# Side chains at the interface of a minibinder and a DUF1843 protein

The target was a DUF1843 domain-containing protein from Methylobacteriaceae, or possibly one domain of it: MRGYEGNAQVMADVATVIEQAQREGRDLATALRIARVTLAYVSGPEPEPDQARALEALDQQLRALSD

The starting design was a 94-residue minibinder: SLEEYKRMFDEIFGNVSPENAVETEEGLKILVQRIYHETESKEVRKIAKQAFFLKADLKVLLEELDDLEEIREVLEEFLPKIREKLEEIFEILQ

The predicted pose of the binder on its target:
């Protein structure tokens, strides 16, 4: 997978999922959980580097909201 | 293969109940992931992504529920939507 271009696309896809969940009435914490799970499904058992970074970023955001 | 996907589909949707919602959710995850990662069709991959979203939403909701009536309501809302996406995929793959 292309690193720089792949990273931008992964983050755009994540943003799209978050926005869709919020349009359907989910709060931000729930929308982030949905996006995290969706990205994990797309990434599979061996995520590409850009996918792994996005998963970690989502985990960090979710931990921050739980504090 | 399409035959294996349909077999998995029938097993999942033939055994739905609030009591086995976790197993149903897990089975759907495995099925949709296999389709998504095995297909060469861009159209099928797009529909599988839609199913992933619905599936992720279902999983997040189920994680907060332990009442069988509430679980039944969530399954009744989400499973037909996910079933529809899978049936669309099967129609393309035939």
């Amino acid at each position: 997978m292309r690193g720089y271009e792949g990273n931008a696309q992964v983050m755009a896809d994540v943003a799209t999922v978050i926005e869709q969940a919020q349009r359907e009435g989910r709060d931000l914490a729930t929308a982030l959980r949905i996006a995290r799970v969706t990205l994990a499904y797309v990434s599979g058992p061996e995520p590409e580097p850009d996918q792994a970074r996005a998963l970690e970023a989502l985990d960090q955001q979710l931990r921050a909201l739980s504090d | 293969s399409l035959e294996e996907y349909k077999r998995m589909f029938d097993e999942i949707f033939g055994n739905v109940s609030p009591e086995n919602a976790v197993e149903t959710e897990e089975g759907l995850k495995i099925l949709v992931q296999r389709i998504y990662h095995e297909t060469e069709s861009k159209e099928v991959r797009k529909i599988a992504k839609q199913a992933f979203f619905l599936k992720a939403d279902l999983k997040v909701l189920l994680e907060e529920l332990d009442d069988l009536e509430e679980i039944r309501e969530v399954l009744e809302e989400f499973l037909p939507k996910i079933r529809e996406k899978l049936e669309e995929i099967f129609e393309i793959l035939q």

None of these binders was made or assayed; all structures and binding effects were computed.

The site was mostly helical. At one end, target Tyr41 and Val42 met binder helices 2 and 3. Helix 3 continued across the nonpolar target residues Val37 and Ile34 to a charged border formed by target Glu24, Arg26 and Arg33. Each substitution was made in the binder, on the best design so far, called the baseline.

## Around Tyr41 and Ile34

The first design carried p.Gln33Val in helix 2, where glutamine had hydrogen-bonded to the backbone of target Tyr41. It ranked lower than the starting design. Valine still rested against Tyr41, but its side chain cannot form hydrogen bonds, and the packing probably did not make up the loss.

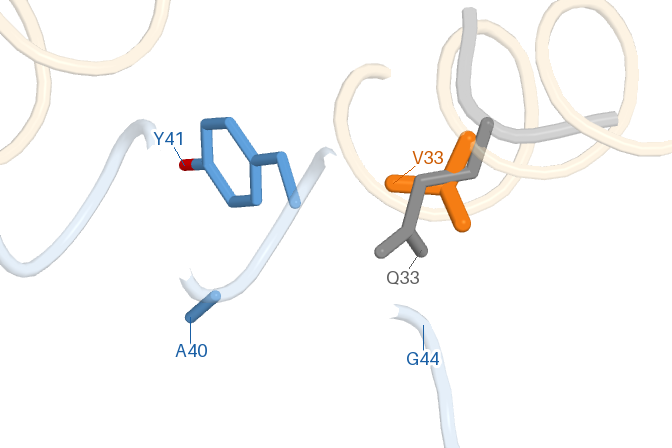
The p.Gln33Val site, with the old side chain in gray, the new one in orange, and target Ala40, Tyr41 and Gly44 in blue. Dashes in these pictures mark polar contacts in a single prediction; the discussion ignores those that don't recur across predictions.

In helix 3, p.Val60Gln replaced a valine nestled against target Arg33 and Ile34. This design was predicted to bind far worse, and no reliable bound arrangement emerged. A longer, polar side chain may have been a poor match for a spot that suited a compact hydrocarbon.

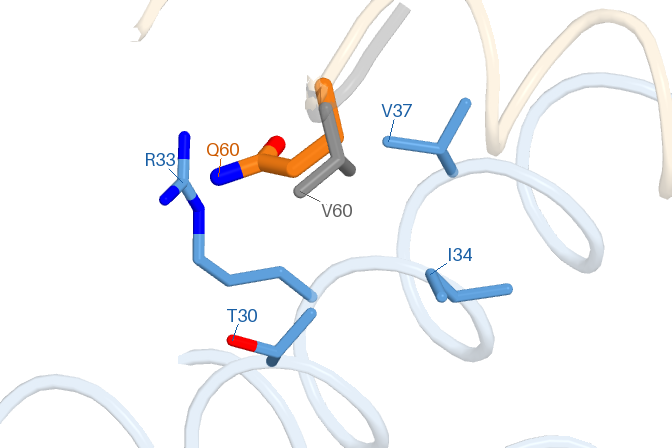
Binder p.Val60Gln, overlaid on the baseline pose, with target Thr30, Arg33, Ile34 and Val37.

The substitution p.Asp57Gly removed a helix 3 side chain that lay against target Ile34 and formed a salt bridge with Arg26, close to the target's similarly charged Glu24. The design ranked lower. Glycine hardly reached Ile34, and binder Gln33 lost its hydrogen bond, although binder Lys49 gained contact with target Val42 and binder Glu77 paired with target Arg26. Lost packing and glycine's tendency to loosen helices were plausible causes.

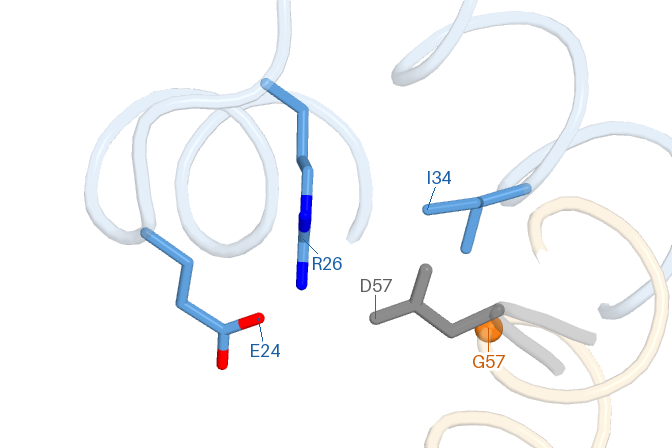
Binder p.Asp57Gly beside target Glu24, Arg26 and Ile34.

With p.Gln33Asn, the amide that had bonded to the backbone of target Tyr41 was placed on a side chain one carbon shorter. Predicted binding was far worse, and the complex could not be modelled with confidence. Taken with the valine result, this suggested that the position needed both glutamine's polar group and its reach.

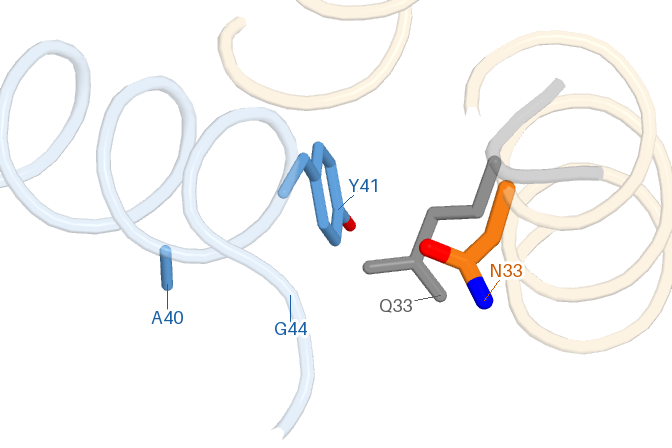
Binder p.Gln33Asn with target Ala40, Tyr41 and Gly44.

Next, p.Leu61Phe enlarged a helix 3 residue that only grazed target Arg26. This design ranked below the baseline. The ring did settle against Arg26, so the added contact did not explain the result.

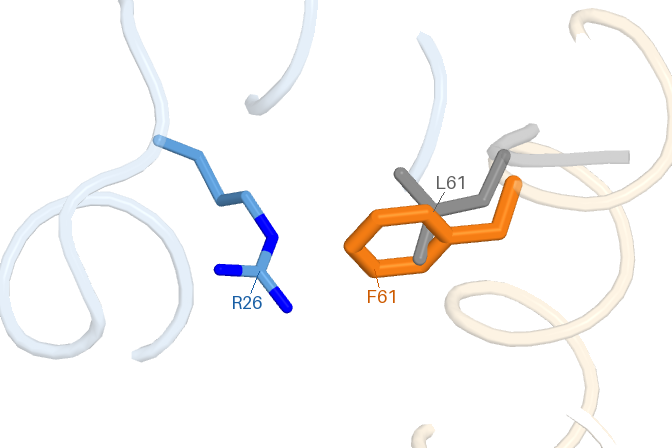
Binder p.Leu61Phe next to target Arg26.

The design with p.Ala56Ile altered a helix 3 alanine whose methyl group sat against target Val37 and Thr38. It ranked far lower and yielded no trustworthy placement of the binder. The helices probably approached too closely here to admit a bulky, branched side chain.

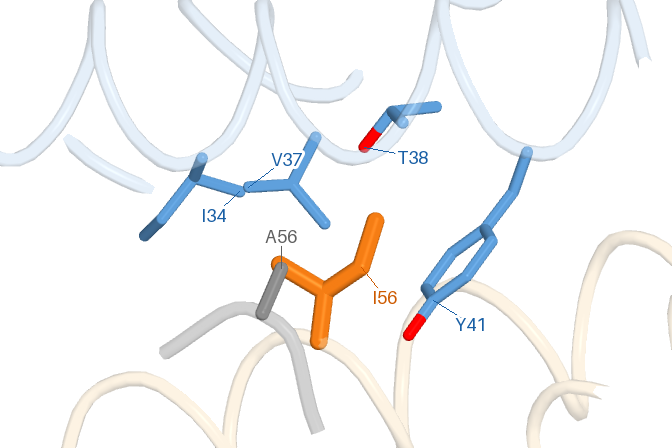
Binder p.Ala56Ile among target Ile34, Val37, Thr38 and Tyr41.

## The target's helix end, Tyr41 to Gly44

In binder helix 2, p.Tyr36Lys exchanged a ring that leaned on target Val42 for a flexible, charged chain. The design was predicted to bind far worse. Its docking was uncertain, but lysine likely made a poor substitute for a broad aromatic surface over valine.

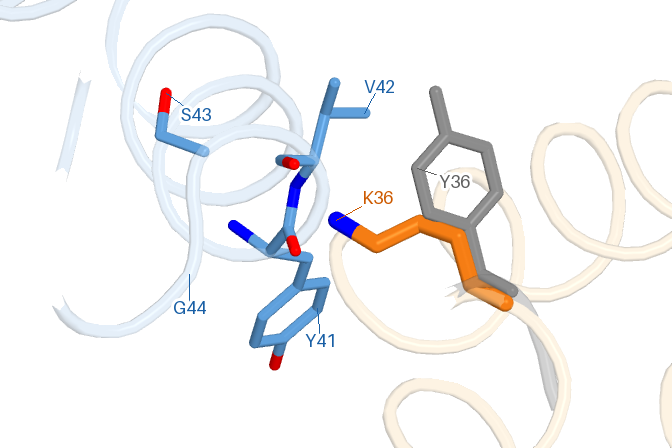
Binder p.Tyr36Lys, superimposed on the baseline pose, with target Tyr41, Val42, Ser43 and Gly44.

One residue along, p.His37Phe replaced a histidine that hydrogen-bonded to the target backbone at Tyr41 and Val42. This design ranked higher and replaced the starting design as the baseline. Phenylalanine lay against target Val42 and Gly44. Polar groups must shed water to bond at an interface, so a nonpolar ring may have covered this spot at less cost.

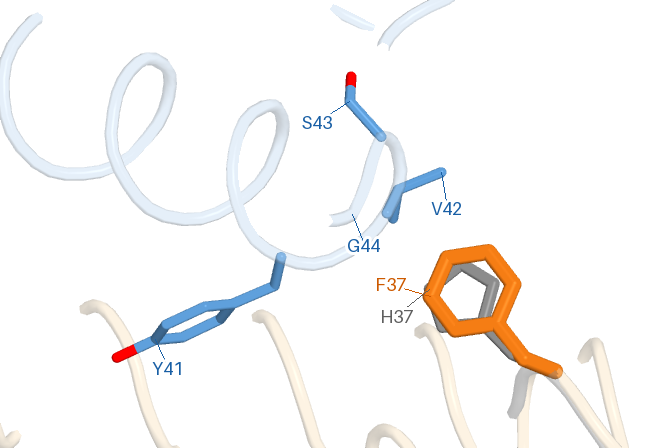
Binder p.His37Phe near target Tyr41, Val42, Ser43 and Gly44.

On that background, p.Lys29Arg changed a helix 2 lysine that flanked target Tyr41. The ranking was essentially unchanged, and lysine stayed. Arginine made the same contact, presumably because either long side chain could lie along the ring.

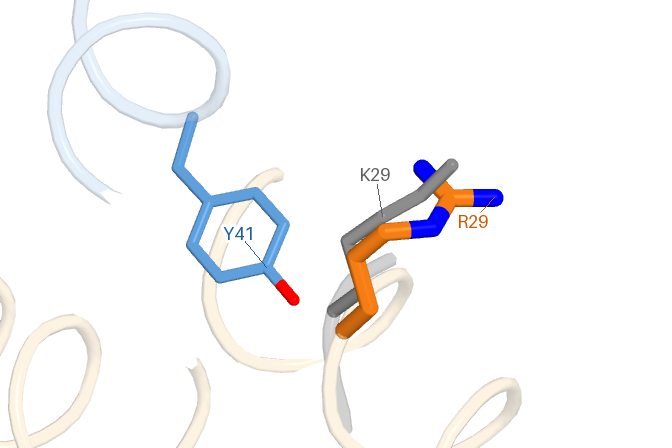
Binder p.Lys29Arg alongside target Tyr41.

In helix 3, p.Phe52Met replaced a ring in contact with target Tyr41 and Val42. The result was a design predicted to bind worse. Methionine touched the same residues, so the contacts alone gave no explanation, though a rigid ring may have fitted more snugly.

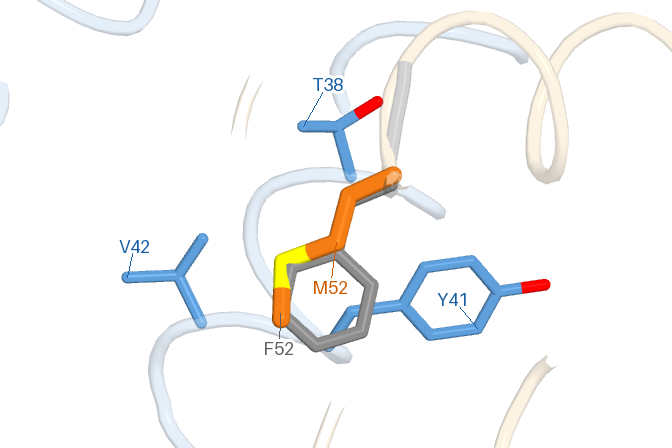
Binder p.Phe52Met with target Thr38, Tyr41 and Val42.

## The helical face and its charged border

The substitution p.Phe53Ile affected a helix 3 ring that spanned target Val17, Gln20, Ala21, Glu24 and Ile34. This design ranked about level with the baseline and was not carried forward. Isoleucine kept only the Val17 contact, while binder Asp57 no longer sat close to target Glu24. Either the wider packing mattered little, or reduced repulsion offset its loss.

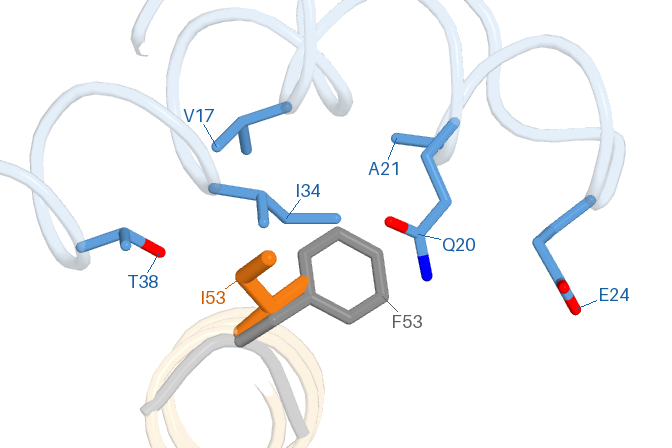
Binder p.Phe53Ile with target Val17, Gln20, Ala21, Glu24, Ile34 and Thr38.

In helix 4, p.Phe78Tyr added a hydroxyl to a ring that had only brushed target Arg26. Predicted binding worsened, even though tyrosine formed a hydrogen bond to Arg26. The new bond did not account for this; perhaps the hydroxyl was awkward to accommodate within the binder.

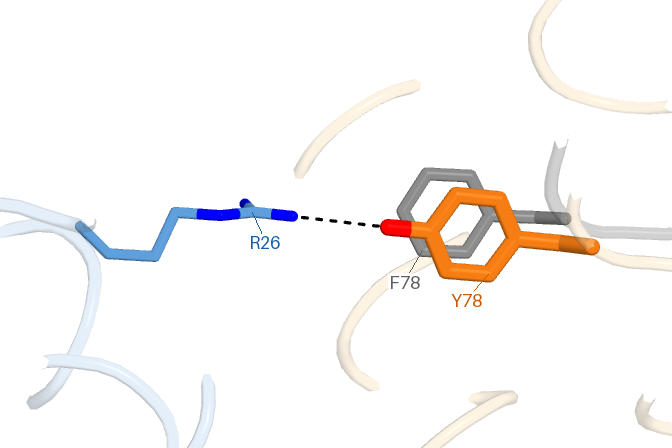
Binder p.Phe78Tyr and target Arg26.

Back in helix 3, p.Lys59Arg replaced a lysine lying against target Val37. The design was predicted to bind about as well, so the baseline stood. Arginine made only glancing contact with target Val37 and Tyr41, suggesting that close packing here contributed little.

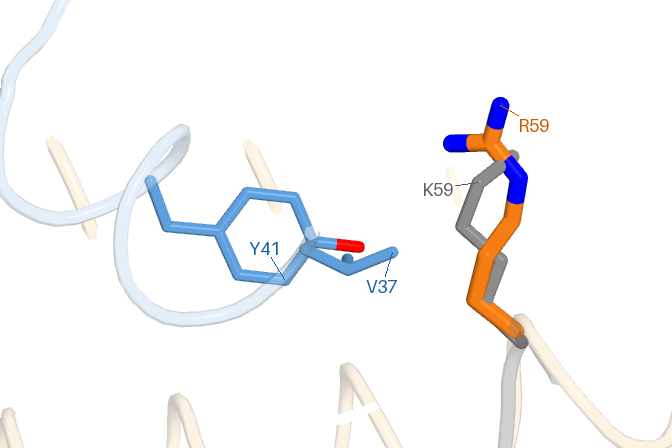
Binder p.Lys59Arg near target Val37 and Tyr41.

A helical turn further on, p.Glu63Arg reversed the charge of a residue that formed a salt bridge with target Arg33. This design ranked far lower, with no dependable model of the complex. An attraction had probably become a repulsion.

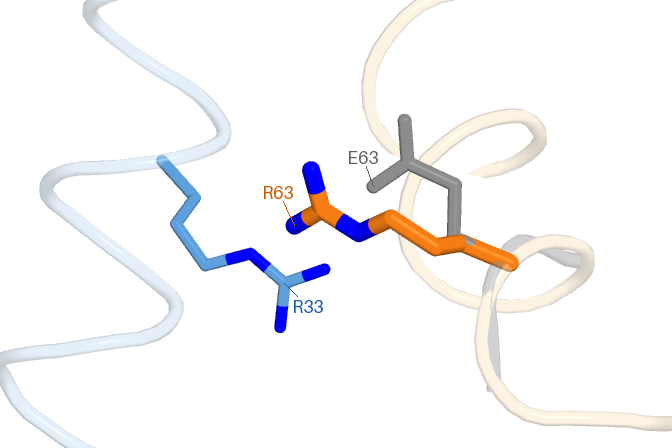
Binder p.Glu63Arg, placed on the baseline pose, with target Arg33.

The design carrying p.Asp57Gln put a neutral amide in place of the aspartate that touched target Ile34, paired with Arg26 and lay near Glu24. It was predicted to bind better and became the baseline, with Phe37 retained. Glutamine gave up the salt bridge but, unlike glycine, stayed against Ile34. Removing the charge near Glu24 seemed to help provided that a helix-friendly side chain still filled the space.

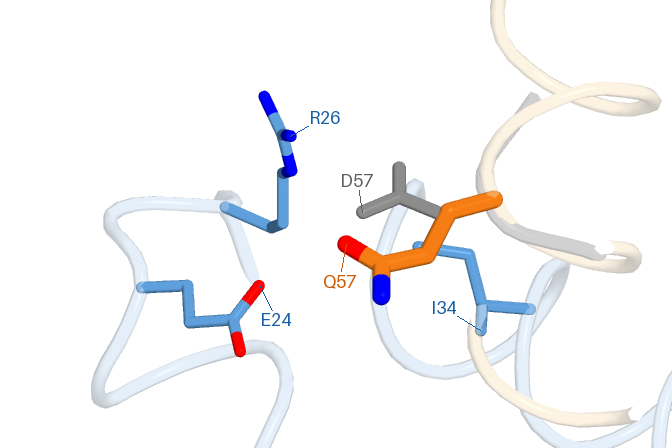
Binder p.Asp57Gln beside target Glu24, Arg26 and Ile34.

Also in helix 3, p.Lys55Leu replaced a lysine that both lay against target Tyr41 and hydrogen-bonded to it. The design ranked higher, and the substitution was kept. Leucine preserved the packing without the bond, probably offering the ring a nonpolar neighbor without the cost of partly burying a charge.

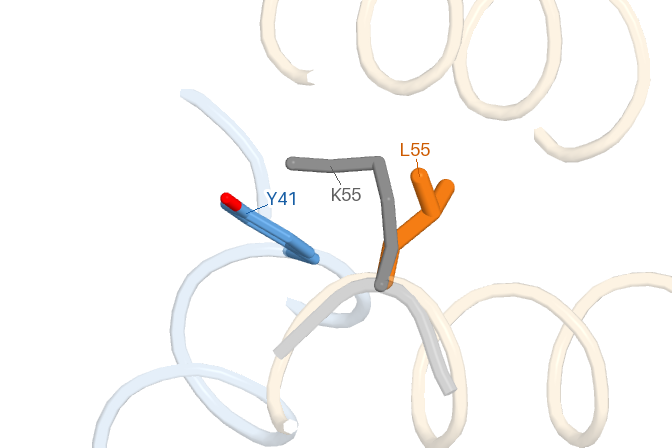
Binder p.Lys55Leu next to target Tyr41.

## The interface as a whole

The best design combined p.His37Phe, p.Lys55Leu and p.Asp57Gln: SLEEYKRMFDEIFGNVSPENAVETEEGLKILVQRIYFETESKEVRKIAKQAFFLLAQLKVLLEELDDLEEIREVLEEFLPKIREKLEEIFEILQ

It ranked far higher than the start, and its interface was modelled with confidence. In this complex, binder Phe37 rested on target Gly44, while binder Tyr36, Lys49 and Phe52 covered target Val42.

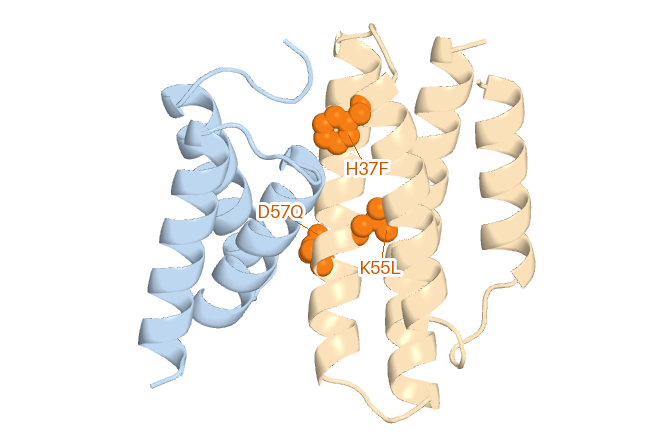
The final complex, with the target in pale blue, the binder in pale orange and the side chains that differ from the start as orange spheres.

Around target Tyr41, Val42 and Gly44, the predictions favored a largely nonpolar cover: binder Tyr36, Phe37, Phe52 and Leu55, with Gln33 long enough to hydrogen-bond to the target backbone. Along target Ile34 and Val37, they favored a small Ala56, a compact, nonpolar Val60 and a neutral Gln57 in the binder. Target Arg33 was best met by an acidic residue at binder position 63; binder Glu64 also paired with it but was never varied. Binder positions 29, 53 and 59 tolerated the replacements tried.

The changes to avoid in the binder, on these predictions, were a shorter side chain at 33, loss of the ring at 36 or 52, bulk at 56, glycine at 57, a longer polar residue at 60 and positive charge at 63. Added contact with target Arg26, through binder Phe61 or Tyr78, was also disfavored.